Biochemist: The target is a polymerase nucleotidyl transferase domain-containing protein from Planctomycetota, possibly just one domain: MATARRICLETVTDPRYEIFLFGSRARGHCDHGSDVDIGIAGPEPLPGGISHLLWLLTESDVPWRCQVVDFALVTDEAFRQHAHEGREIWRAAH

The starting nanobody is: EVQLVESGGGVVQPGGSLRLSCVASRITFPLQLMAWYRQTPGNQRDWLATILLFGSTFYADSVKGRFTVSRDNAKNTVYLQMNSLRPEDTALYYCRDLNLDYWGQGTLVTVSS

Where do they meet?

Structural biologist: Numbering each chain sequentially, the binder's CDR2 spreads across target residues including Phe22, Asp37, Gln67 and Phe79. Its framework Tyr37 and Trp47 meet target Asp76, and its CDR3 reaches target Thr75. All structures and effects on binding here are computed rather than measured.

Biochemist: What does N99L in CDR3 do?

Structural biologist: It scores far above the start and becomes the working design. Binder Asn99 only grazes target Asp70 and Leu73, whereas leucine packs against Leu73, plausibly a better hydrophobic match.

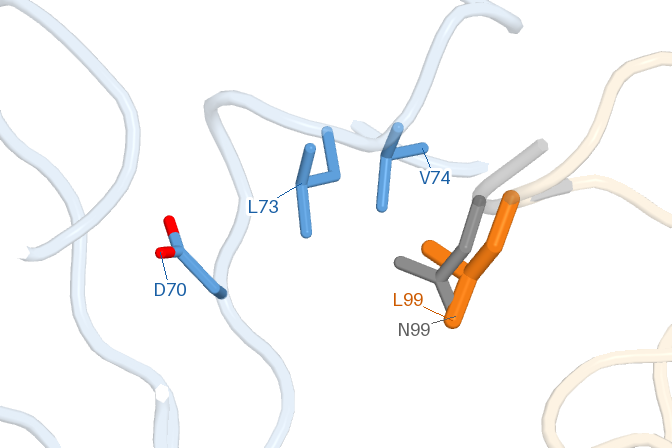
N99L near target Asp70, Leu73 and Val74, with the old side chain gray, the new one orange and target residues blue. In every panel, a dashed line is a polar contact in that particular model; the description keeps to bonds found in a majority of the models.

Biochemist: And Q32D, L53F and D101N, one in each CDR?

Structural biologist: Together they are predicted to be harmless but no better, so none is kept. Binder position 32 loses faint contact with target Ile50 and Gln67, position 53 gains a backbone hydrogen bond to Gln67, and position 101 still skims target Thr75. Small effects may cancel.

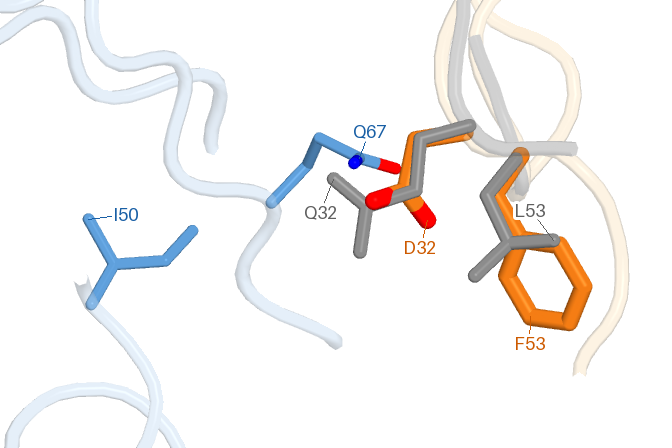
Q32D and L53F near target Ile50 and Gln67.

Biochemist: What about R96Q in CDR3?

Structural biologist: It ranks far worse. Binder Arg96 hydrogen-bonds to target Thr75 and forms a salt bridge with Asp76. With glutamine, the nanobody cannot be placed reliably, perhaps because this side chain lacks arginine's reach and charge.

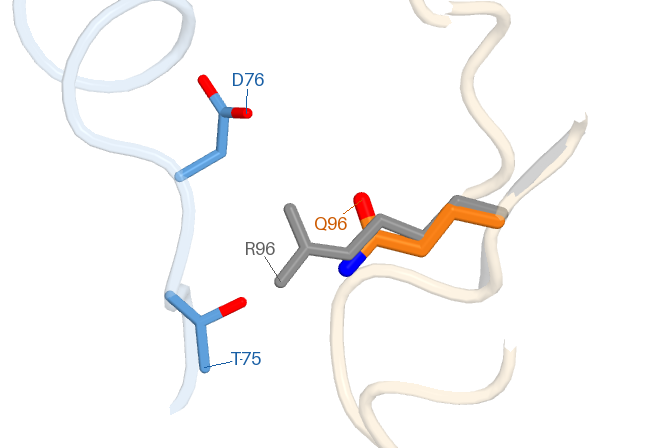
R96Q beside target Thr75 and Asp76.

Biochemist: How does L99G fare?

Structural biologist: It scores far below the working design, with an uncertain pose. Glycine removes the side chain resting on target Leu73 and may also loosen CDR3.

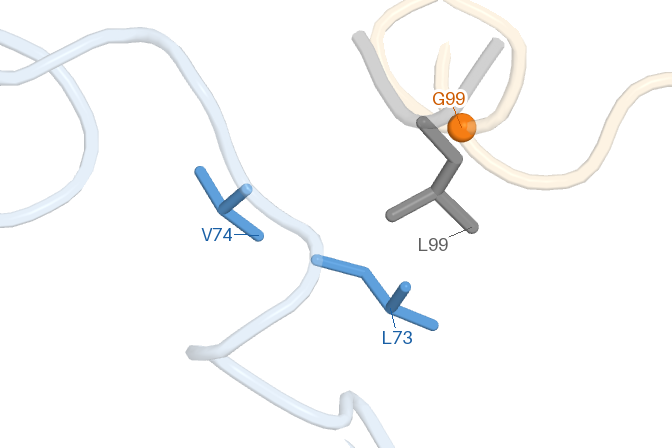
L99G laid onto the earlier design's pose, near target Leu73 and Val74.

Biochemist: Suppose CDR2 takes L52W, F54S and Y59L.

Structural biologist: The modelled interface deteriorates sharply, leaving no dependable pose. Beforehand, binder Leu52 packs against target Gln67, binder Phe54 meets target Arg65 through packing and a backbone hydrogen bond, and binder Tyr59 brushes target His82. Tryptophan may crowd the site and serine may sacrifice packing, but their effects aren't separated.

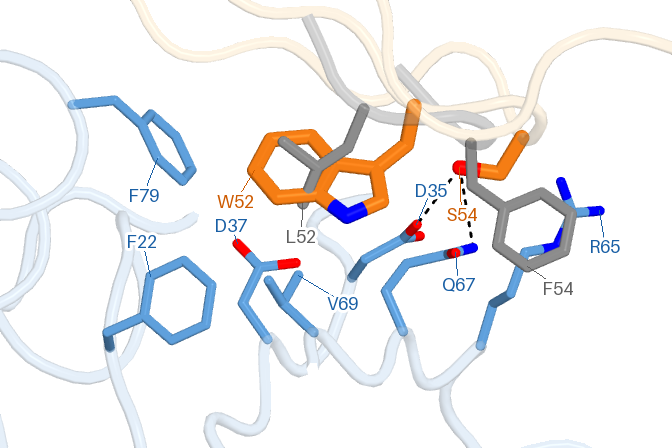
L52W and F54S amid target residues including Asp37, Arg65 and Gln67.

Biochemist: And F54Y and F58Y with L99W?

Structural biologist: This design ranks far worse, and its placement is unclear. Binder Phe58 in CDR2 had nestled against target Phe22, Gly23, Phe79 and His82, where a hydroxyl might be hard to bury. The other substitutions could equally disturb packing at target Arg65 or Leu73.

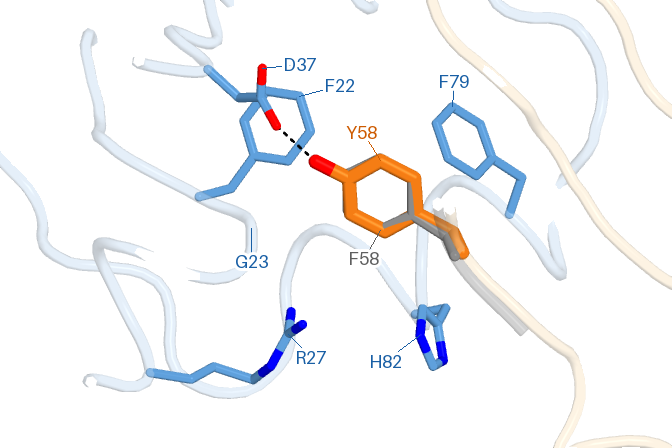
F58Y with target residues including Phe22, Gly23, Phe79 and His82.

Biochemist: What does S56T do in CDR2?

Structural biologist: The modelled interface improves, making this the working design. Threonine keeps serine's hydrogen bond to target Asp37 and adds packing there, presumably through its methyl group. Binder Phe58 also gains contact with target Arg27 and Ala83, and binder Gln32 gains a backbone hydrogen bond to target Gln67.

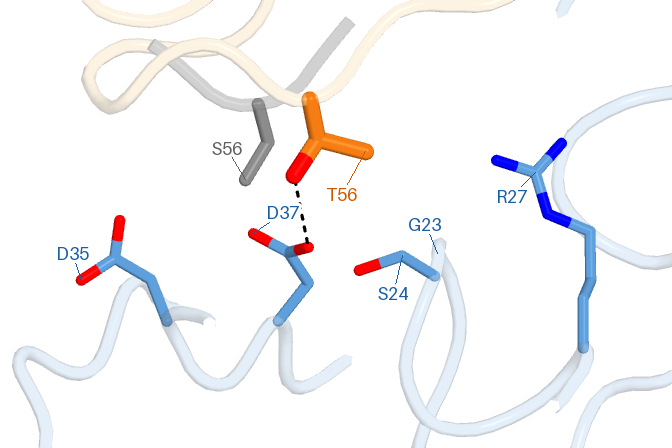
S56T near target Gly23, Arg27 and Asp37.

Biochemist: What about T28P, L31P and L33V in CDR1?

Structural biologist: The combination is predicted to be helpful and is carried forward. Local contacts don't explain it: binder positions 28 and 31 have no stable target contact before or after, and Val33 only brushes target Val69 and Phe79, where leucine packed. The prolines may stiffen the loop, though no substitution is isolated. Elsewhere, binder Leu53 replaces Leu52 against target Gln67, binder Thr57 gains a backbone hydrogen bond to target Arg27, and binder Thr56 loses its packing against target Asp37.

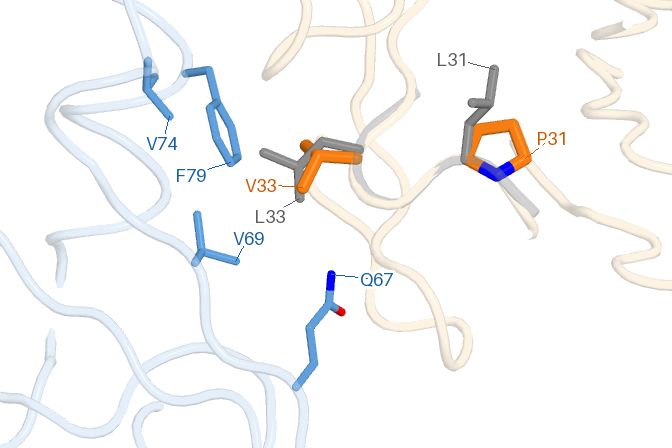
L33V and L31P with target Gln67, Val69, Val74 and Phe79.

Biochemist: How does F58D compare?

Structural biologist: It scores far below the working design, without a trustworthy pose. The binder's ring had lain against target Phe22, Gly23, Arg27, Phe79, His82 and Ala83. A small, charged aspartate probably suits this largely nonpolar patch poorly.

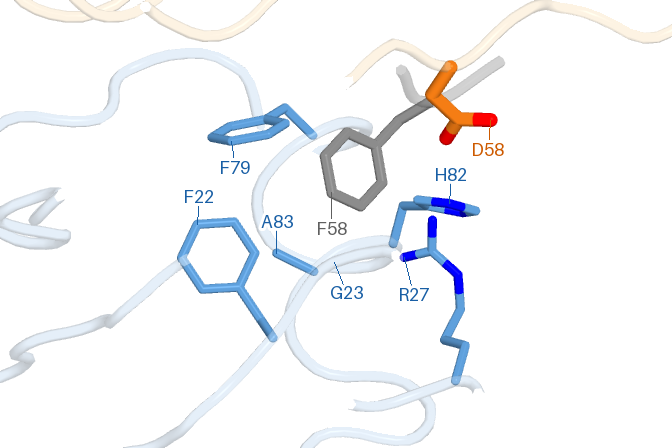
F58D among target Phe22, Gly23, Arg27, Phe79, His82 and Ala83.

Biochemist: And R96I?

Structural biologist: That is predicted to be very harmful. The hydrogen bond to target Thr75 disappears, and isoleucine finds no lasting contact. Other contacts go too, including binder Trp47 against target Asp76. A branched hydrocarbon seems ill suited to this polar, acidic spot.

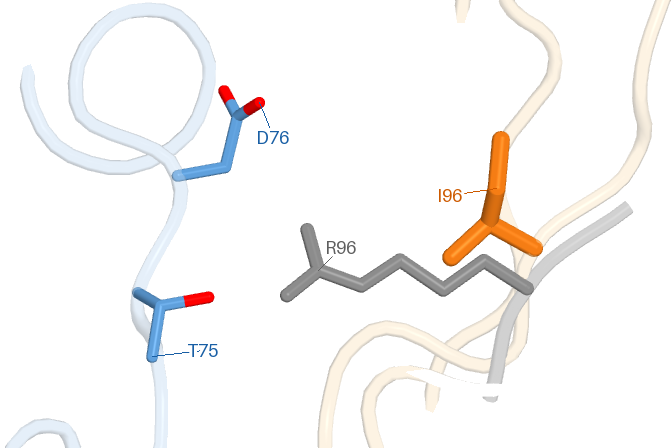
R96I beside target Thr75 and Asp76.

Biochemist: What happens with Y59F?

Structural biologist: It ranks about level, so the working design stays. Binder Tyr59 now has a backbone hydrogen bond to target His82, which phenylalanine only grazes. The hydroxyl appears dispensable.

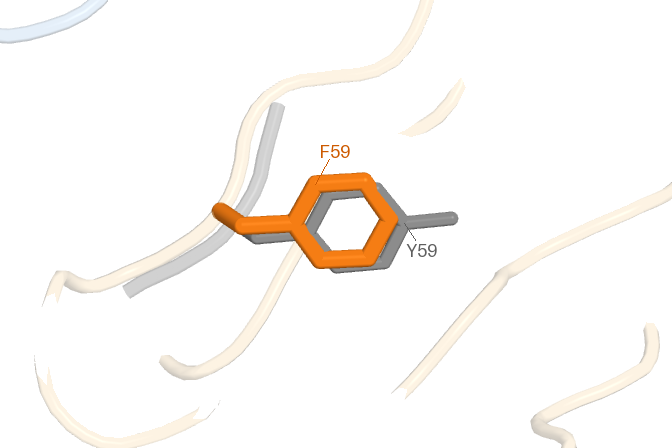
Y59F, with no target residue close enough to draw.

Biochemist: And Y59N?

Structural biologist: It is predicted to be harmless, with no gain, and isn't kept. The same bond fades to a light touch on target His82, suggesting that neither that bond nor the ring contributes much.

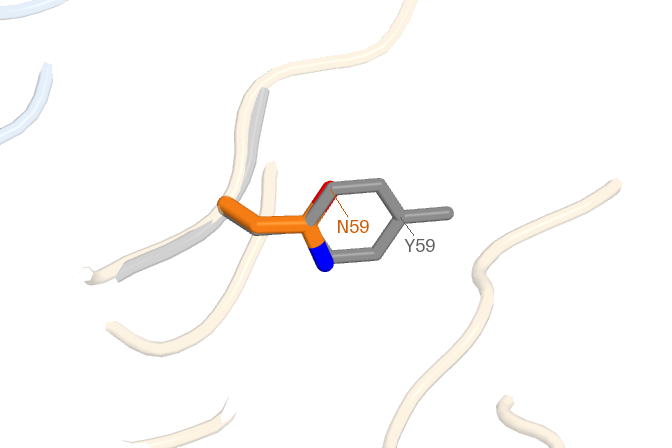
Y59N, with no target residue near enough to show.

Biochemist: How about Q32S, Y59Q and R96Y together?

Structural biologist: They rank far worse, and the pose becomes doubtful. The original binder residues had backbone hydrogen bonds to target Gln67 and His82 and a hydrogen bond to Thr75, respectively. Earlier single substitutions make losing Arg96 the likeliest cause, though this design can't establish that.

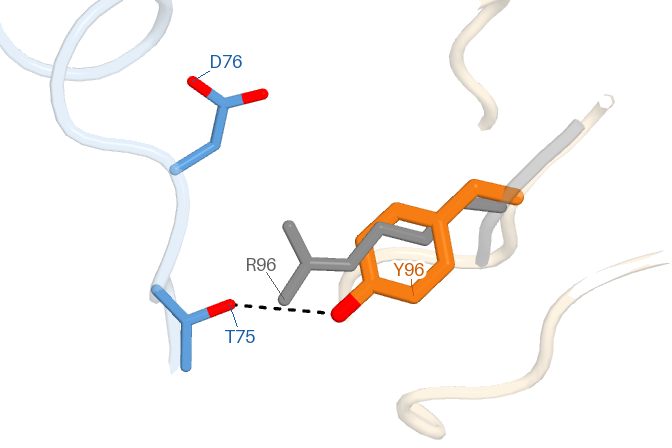
R96Y beside target Thr75 and Asp76.

Biochemist: What does T56Q do?

Structural biologist: The modelled interface deteriorates. Glutamine still packs against target Gly23, but trades the hydrogen bond to Asp37 for packing and hydrogen bonds at Ser24. Binder Thr57 and Phe58 lose contact with target Arg27, so the longer side chain may displace the loop.

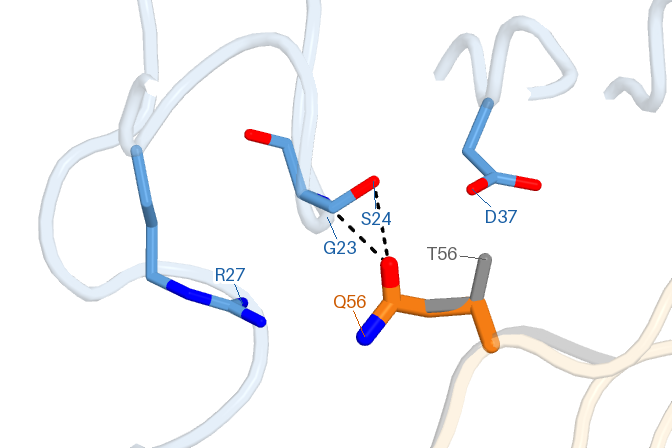
T56Q near target Gly23, Ser24, Arg27 and Asp37.

Biochemist: And the reversion, T56S?

Structural biologist: It scores below the working design. Serine keeps the hydrogen bond to target Asp37 but loses packing against Gly23. Despite some new packing elsewhere, backbone hydrogen bonds from binder Gln32 and Thr57 vanish. Threonine's methyl may help seat the loop.

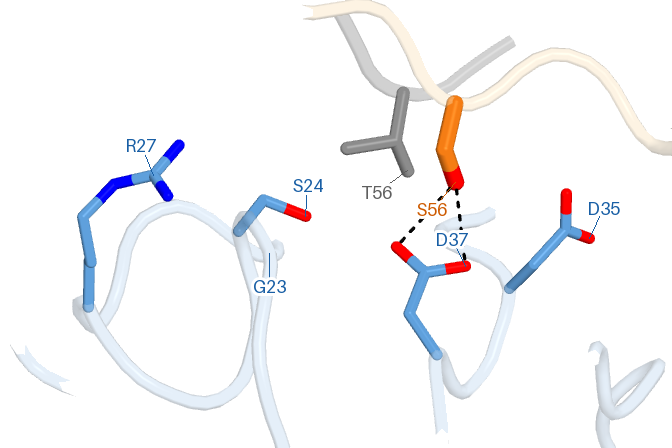
T56S near target Gly23, Arg27 and Asp37.

Biochemist: What about L52F?

Structural biologist: It is predicted to be very harmful, and no reliable pose emerges. Binder Leu52 now fits against target Phe22 and Asp37, where a rigid ring may be too bulky. That would also fit the earlier design containing L52W.

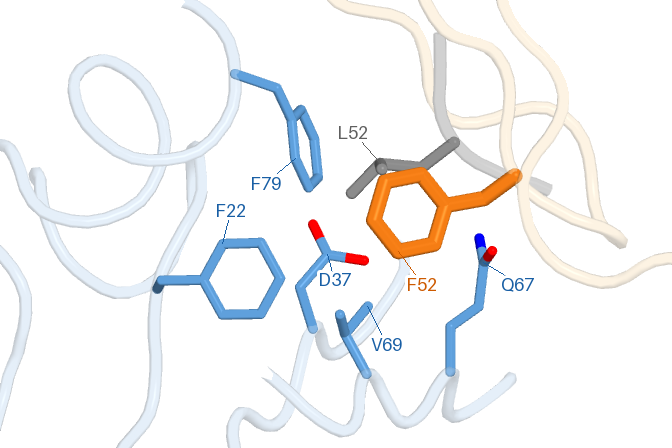
L52F with target Phe22, Asp37, Gln67, Val69 and Phe79.

Biochemist: Which design ranks best overall?

Structural biologist: The one carrying T28P, L31P, L33V, S56T and N99L, which scores far above the start and has a confidently predicted interface: EVQLVESGGGVVQPGGSLRLSCVASRIPFPPQVMAWYRQTPGNQRDWLATILLFGTTFYADSVKGRFTVSRDNAKNTVYLQMNSLRPEDTALYYCRDLLLDYWGQGTLVTVSS

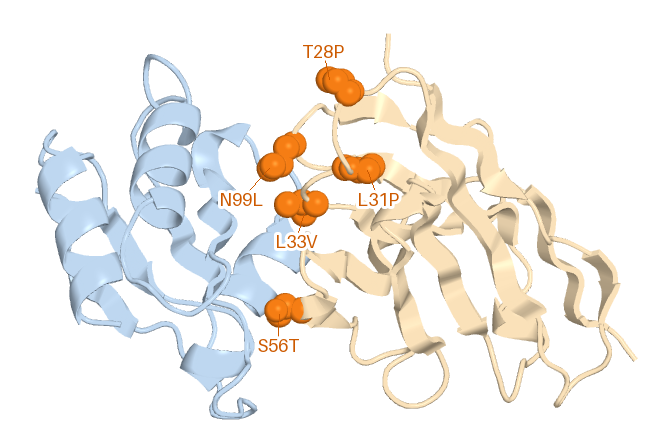
The final complex, with the target pale blue, the binder pale orange and side chains differing from the start as orange spheres.

Biochemist: What does this target want from a binder?

Structural biologist: The predictions favor a closely fitting CDR2: phenylalanine at 58 against the target's Phe22 and Phe79 patch, leucine at 52, and threonine at 56, hydrogen-bonded to target Asp37. Binder Phe54 covers target Arg65 to Gln67, while framework Tyr37 and Trp47 meet target Asp76, though none of these three is varied alone.

In CDR3 they favor arginine at 96, beside target Thr75 and Asp76, and leucine at 99, although its packing against target Leu73 isn't among the final design's main contacts. In CDR1, Pro28, Pro31 and Val33 are favored as a set, and binder position 59 tolerates change. They argue against aromatic bulk at 52, serine or glutamine at 56, aspartate at 58, glycine at 99, and replacing Arg96.